Side-chain replacements in a nanobody against 5-carboxymethyl-2-hydroxymuconate isomerase

The target was 5-carboxymethyl-2-hydroxymuconate isomerase from Rhodobacterales.

Target sequence: MPHAELKYSSDLEIDAAAILAAIEAVILEHDTGAGACKGRAYPADQFRHSHIAVSVALLSKPHRDEAFSRALLADLESRIKAQLRQPCEFSLGLSYSTPFYVTHFHPG

Starting nanobody, numbered sequentially along the chain: EVQLVESGGGLVQPGGSLRLSCAASGFTFSSFVMAWYRQAPGKGRELVAGITIGGSTFYADSVKGRFTISRDNAKNTLYLQMNSLRPEDTAVYYCAALNFRGGGEGNIKHWGQGTLVTVSS

Modelled complex:
């Protein structure tokens, strides 16, 4: 785990792969043990208001406290906005797992 | 030897301003997320504001819009400009260098000794 999702209006010209890579890099800069960030992007052909909504999910861990969360959120916002060329509504959320969550590599 | 030394605390009336400084030595200042915490009498330490290695800032909701954190990496100094002070801002303010290396209770790497801010009506 982590996971990242980009949901954005299709009028935005973005490099989704670059944004997802930046999200992964920022997470690792803040927590070297976070591992790979599984990322995906969803352009919306039907939308109201030009927008991008970014969701980042992490496992809940004791060291991922308020200071960690706020610092990570601040750097994620800065790094993602640096790749946006057009005016749009911007939303970014950080969430943590519940105890009822399963994650592992599936070997096939 | 690692040191974080806060200064600039004092007595101020509600609505007033103070600027806190934290002089750092003995470690690579520019490589740490830096933060201010505060502790009011009988309460635990709470996050006030922070600034990342890249210069992004973040604030507790209670101080947003009134306090401004900044850093000067050339001078190894962290600052907190506190405006529109309220009695509830009364606390000892601590400078902290933060390390988020994935270890639970080890998130805070270094603490200062604190500077007292009193906002008295």
């Amino acid at each position: 785990m982590p996971h990242a999702e980009l949901k954005y209006s299709s009028d935005l010209e973005i490099d989704a792969a670059a944004i997802l890579a930046a999200i992964e890099a920022v997470i690792l800069e803040h927590d070297t043990g976070a591992g790979a960030c599984k990322g995906r992007a969803y352009p919306a052909d039907q939308f109201r208001h030009s927008h991008i909504a970014v969701s980042v999910a992490l496992l809940s861990k004791p060291h991922r406290d308020e200071a960690f969360s706020r610092a990570l959120l601040a750097d994620l916002e800065s790094r993602i906005k640096a790749q946006l060329r057009q005016p749009c509504e911007f939303s970014l959320g950080l969430s943590y797992s519940t105890p009822f969550y399963v994650t592992h590599f599936h070997p096939g | 030897e690692v040191q974080l030394v806060e200064s600039g605390g004092g007595l101020v009336q509600p609505g007033g301003s103070l600027r806190l400084s934290c002089a750092a030595s003995g470690f690579t200042f520019s490589s740490f997320v830096m933060a201010w915490y505060r502790q009011a009498p009988g309460k635990g330490r709470e996050l006030v504001a922070g600034i990342t290695i890249g210069g992004s800032t973040f604030y507790a909701d209670s101080v947003k819009g009134r306090f401004t954190i900044s850093r000067d990496n050339a001078k190894n100094t962290l600052y907190l400009q506190m405006n529109s002070l309220r009695p509830e801002d009364t606390a000892v303010y601590y400078c902290a260098a933060l390390n988020f290396r994935g270890g639970g209770e080890g998130n805070i790497k270094h603490w200062g000794q604190g500077t007292l801010v009193t906002v008295s009506s």

All structures and outcomes here were predicted by computer, and none was measured.

1. The first mutant carried G104->T in CDR3, where the glycine grazed target H63. Predicted binding was essentially unchanged, and the starting design remained the incumbent. Threonine also only brushed H63, while binder N107 lost its packing on H63 and its hydrogen bond to target D65. Those N107 contacts may therefore have contributed little.

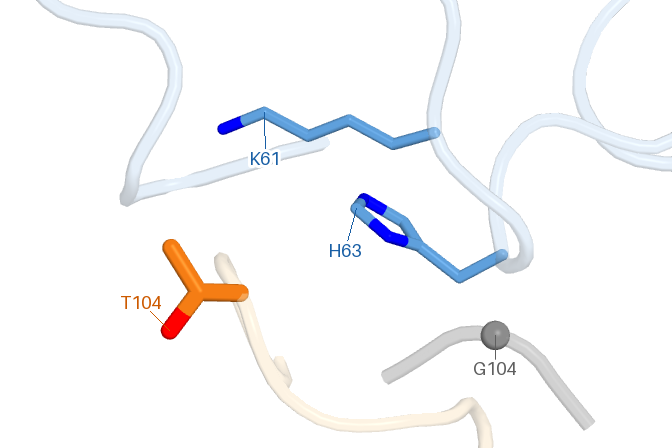
G104->T near target K61 and H63, with the old binder overlaid on the new pose, the old residue gray, the new one orange and target residues blue. Only one of the repeated predictions is pictured each time, with dashes for its possible hydrogen bonds; the text counts only contacts that most of the models share.

2. F58->W enlarged a CDR2 ring that lay against R70 and A71 on a target helix. The mutant was predicted to bind far worse and was dropped. It could not be placed reliably on the target, leaving its contacts unknown, but the indole may have been too bulky for this site.

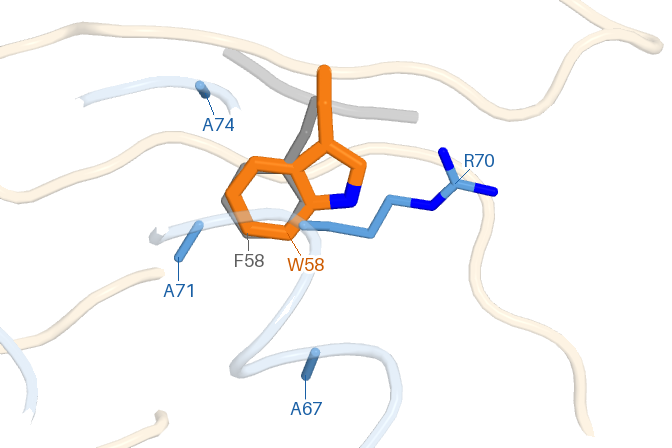
F58->W beside target A67, R70, A71 and A74.

3. T52->H replaced a CDR2 threonine that packed against target A71 and D75 and hydrogen-bonded to D75. Predicted binding was greatly reduced, so threonine stayed. No dependable pose emerged. An imidazole ring probably could not reproduce the short hydroxyl-to-carboxylate bond within the same space.

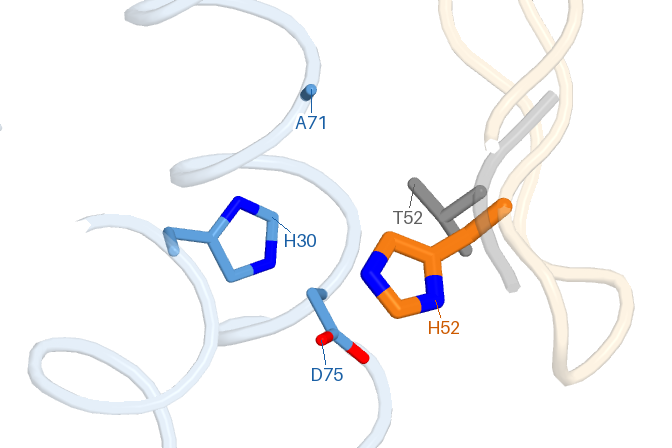
T52->H with target H30, A71 and D75.

4. F58->V put a small, branched side chain in place of the ring covering target R70 and A71. The modelled interaction got much weaker, and the incumbent stood. The mutant's placement was uncertain. Since valine and tryptophan were both costly, hydrophobicity alone seemed insufficient without phenylalanine's size and shape.

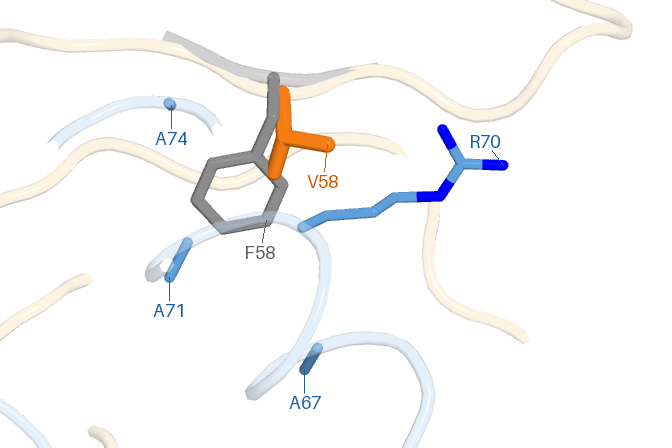
F58->V overlaid on the incumbent's pose, with target A67, R70, A71 and A74.

5. G102->L added a side chain to a CDR3 glycine in marginal contact with target D31 and H63. The replacement was predicted to diminish binding sharply and was discarded. There was no trustworthy pose, and glycine's faint contacts did not explain the loss. The loop may have needed its flexibility or lacked room for leucine.

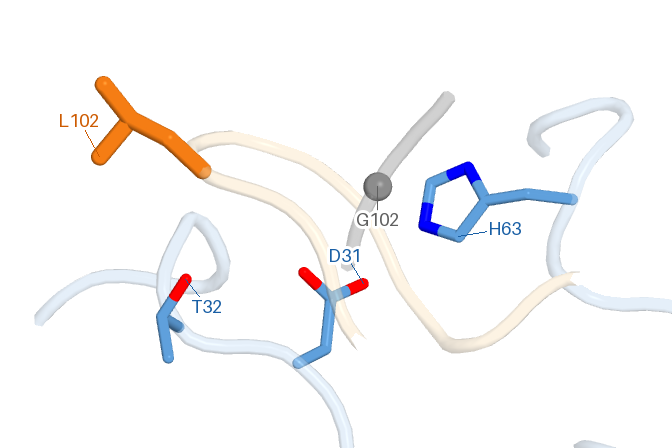
G102->L overlaid on the incumbent's pose, near target D31, T32 and H63.

6. N107->I replaced a CDR3 asparagine that rested on target H63 and hydrogen-bonded to the H63 backbone and to D65. Predicted binding was improved, and this mutant became the incumbent. Isoleucine kept the packing on H63 without the hydrogen bonds. Elsewhere, binder V33 now met target A71, and binder R101 lay against target E29 and formed a backbone-to-backbone hydrogen bond with H30. The benefit may have come from this wider adjustment more than from isoleucine itself.

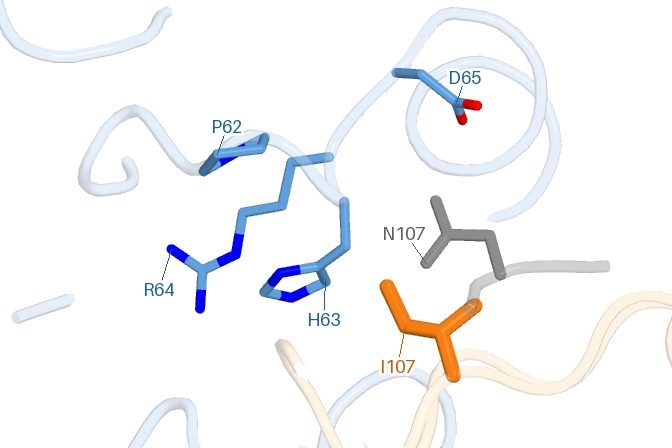
N107->I beside target P62, H63, R64 and D65.

7. T52->K introduced a long, positive side chain where threonine contacted target A71 and hydrogen-bonded to D75. The mutant was predicted to bind much worse and was set aside. Although lysine could in principle pair with aspartate, no reliable complex resulted. As with histidine, the likely difficulty was fitting a larger residue so close to the helix.

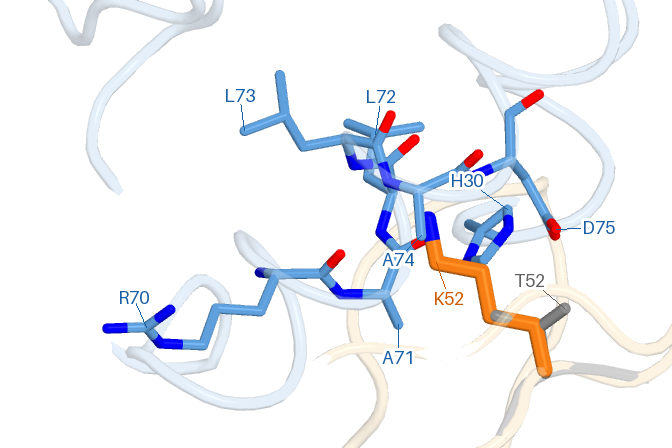
T52->K overlaid on the incumbent's pose, with target H30 and R70 through D75.

8. F58->Q exchanged the ring, which now lay across target R70, A71 and A74, for a polar amide. Predicted binding fell steeply, and phenylalanine was retained. The new contacts could not be assigned with confidence. Flexible, polar glutamine was presumably a poor cover for alanine methyl groups and the hydrocarbon portion of arginine.

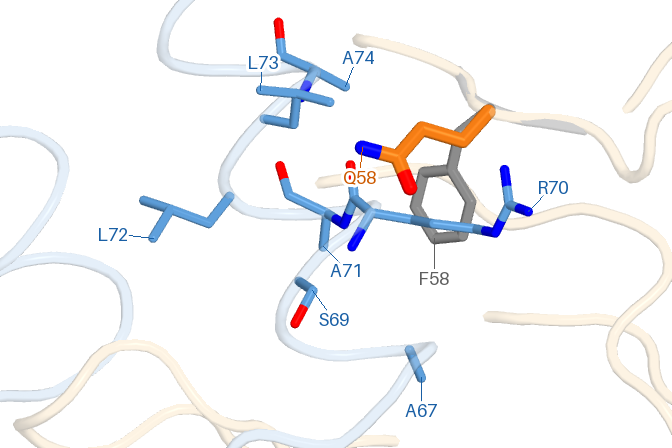
F58->Q overlaid on the incumbent's pose, with target A67 and S69 through A74.

9. I107->S shortened the side chain resting on target H63. The modelled interaction got stronger, and serine was carried forward. It only skimmed H63, and binder R101 lost its packing against target E29, so the contacts did not account for the gain. A small, neutral residue may simply have let CDR3 settle more comfortably than asparagine or isoleucine did.

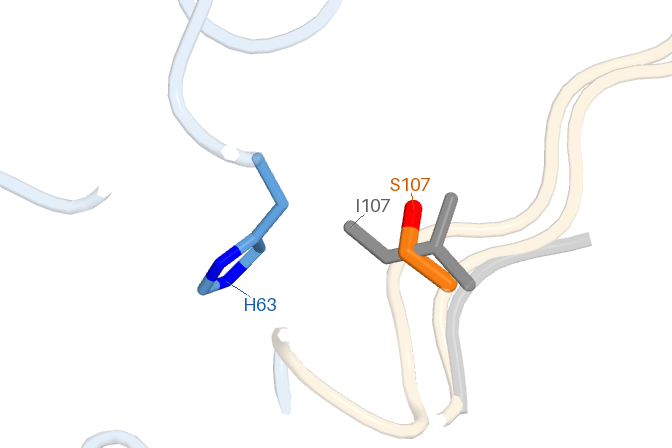
I107->S next to target H63.

10. V33->I lengthened by one carbon a CDR1 side chain that touched target A71. The replacement was predicted to boost binding and joined S107 in the incumbent. Isoleucine packed against the same alanine, probably filling the space over its small methyl group more completely while preserving valine's branched, nonpolar character.

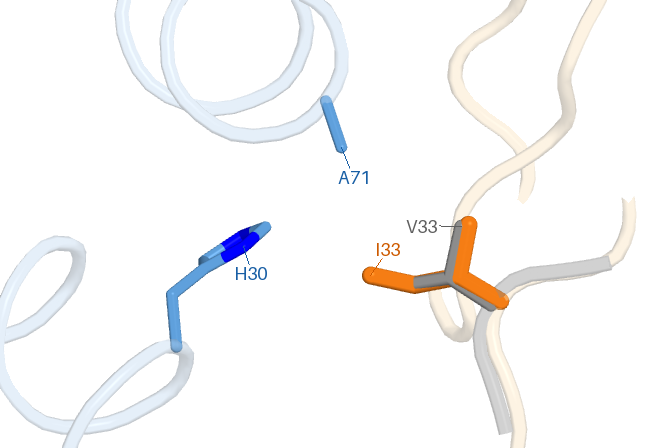
V33->I with target H30 and A71.

11. F58->R placed a positive charge where the ring met target R70, A71 and A74. Predicted binding was severely reduced, and the incumbent was kept. No convincing pose was found. Repulsion from R70 may have contributed, but the common thread with tryptophan, valine and glutamine appeared to be loss of the phenyl ring's fit.

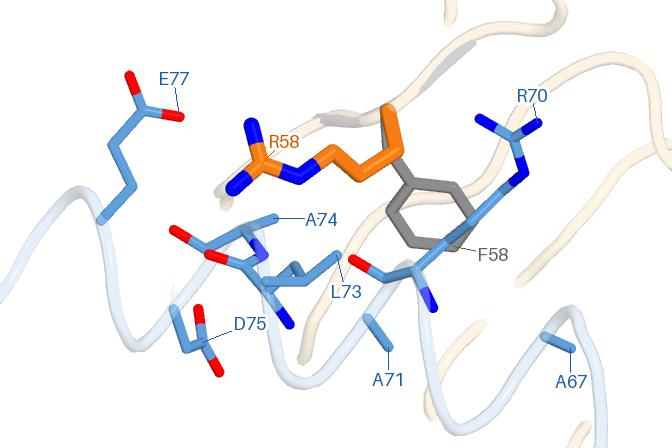
F58->R overlaid on the incumbent's pose, among target residues including R70, A71, A74 and D75.

12. K109->S removed a CDR3 lysine that, in the incumbent, formed a salt bridge with target D65. This mutant was predicted to bind far worse, so lysine stayed. Serine made no persistent contact with the target. It had neither the reach nor the charge to replace the salt bridge, which likely helped anchor CDR3.

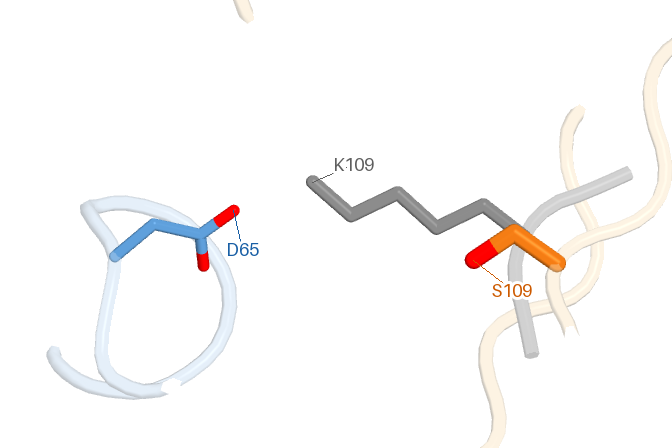
K109->S and target D65.

13. G104->N replaced a glycine whose backbone now hydrogen-bonded to target H63. The modelled interaction was about as strong as before, and the replacement was not adopted. Asparagine preserved that bond and added packing against target P62. Together with the threonine mutant, this suggested that modest side chains here were tolerated but added little.

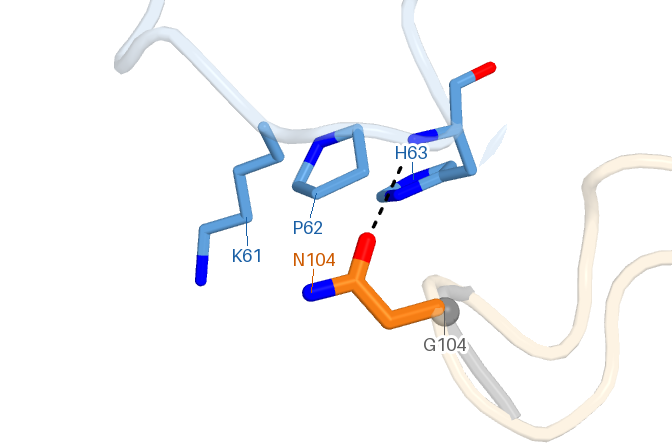
G104->N beside target K61, P62 and H63.

14. F100->S removed a CDR3 ring that sat against target A67 and F68. The replacement was predicted to diminish binding greatly and was rejected. Serine merely grazed target H30, and binder R101 lost hydrogen bonds to the backbone of target E29, H30 and T32. A new hydrogen bond from binder S107 to target D65 did not compensate. The ring probably both supplied hydrophobic contact and positioned its neighbour.

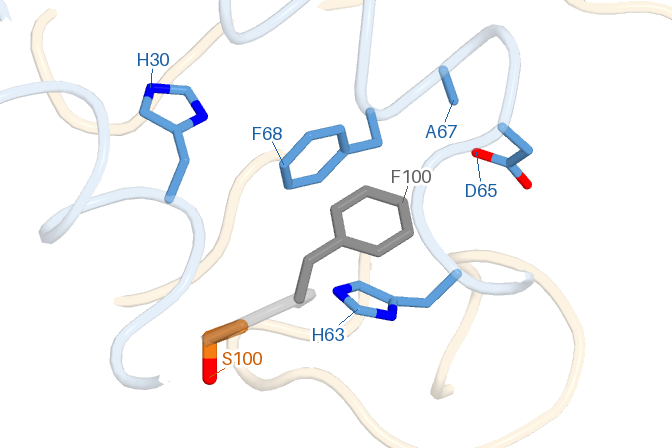
F100->S with target H30, H63, D65, A67 and F68.

15. I33->Y put a phenolic ring where isoleucine contacted target A71. The modelled interaction got much weaker, and isoleucine was kept. Tyrosine still reached A71 and added packing and a hydrogen bond with target H30, but binder R101 lost its backbone pairing with H30. The ring may have overfilled a space that suited isoleucine, disturbing CDR3.

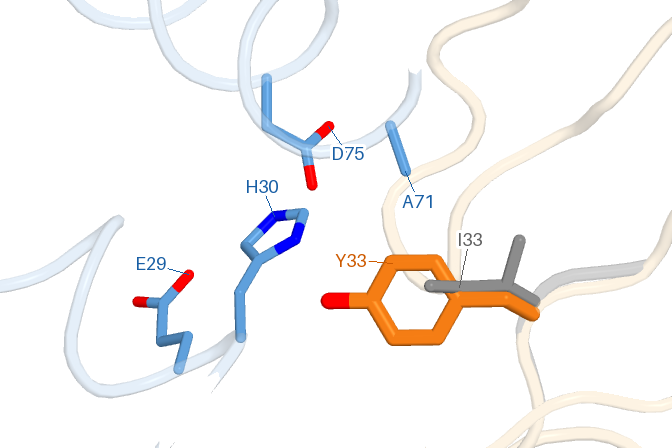
I33->Y among target E29, H30, A71 and D75.

16. S107->D introduced a negative charge where serine lightly touched target H63. Predicted binding was greatly reduced, and serine remained. Aspartate found no lasting target contact, the pose shifted, and backbone hydrogen bonds from binder R101 to target H30 and from binder G104 to target H63 disappeared. Since similarly sized asparagine had bonded to target D65 from here, repulsion between the carboxylates was a plausible cause.

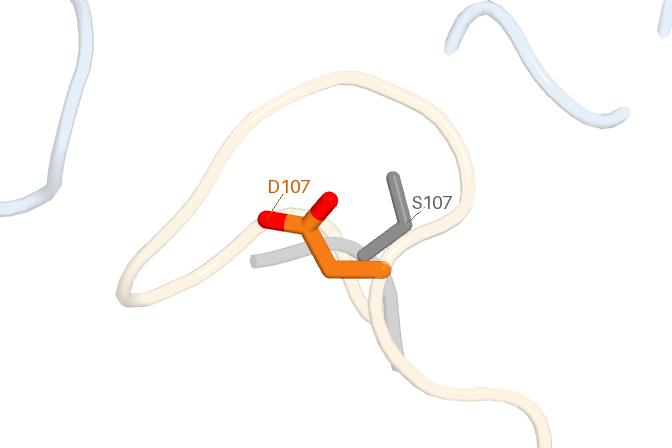
S107->D, with the old binder overlaid on the new pose and no target residues drawn.

The best design overall was the mutant from trial 10, which differed from the start by V33->I/N107->S. It was predicted to bind far better than the starting nanobody, and its interface was modelled with confidence.

Final sequence: EVQLVESGGGLVQPGGSLRLSCAASGFTFSSFIMAWYRQAPGKGRELVAGITIGGSTFYADSVKGRFTISRDNAKNTLYLQMNSLRPEDTAVYYCAALNFRGGGEGSIKHWGQGTLVTVSS

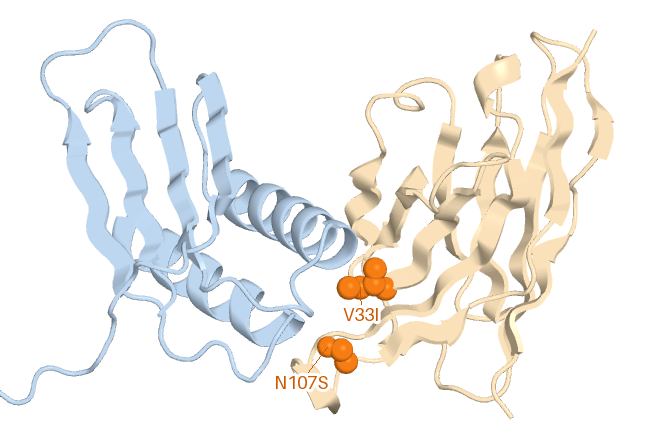
The whole final complex, with the target pale blue, the binder pale orange and side chains that differ from the start as orange spheres.

The predictions favored a binder that fitted closely against the target's alanine-rich helix. This meant phenylalanine at binder position 58 over target R70, A71 and A74, phenylalanine at 100 over target A67 and F68, and isoleucine at 33 against target A71. A compact threonine at binder position 52 hydrogen-bonded to target D75. Binder L47, S56 and Y59 also contacted this helix, although they were not varied.

In CDR3, the predictions favored lysine at 109 opposite target D65, a small neutral serine at 107 and glycine at 102, with binder R101 hydrogen-bonding to the backbone of target E29, H30 and T32. Binder position 104 tolerated threonine or asparagine without predicted benefit. The changes to avoid were large side chains at 52 and 102, tyrosine at 33, negative charge at 107, and loss of F58, F100 or K109.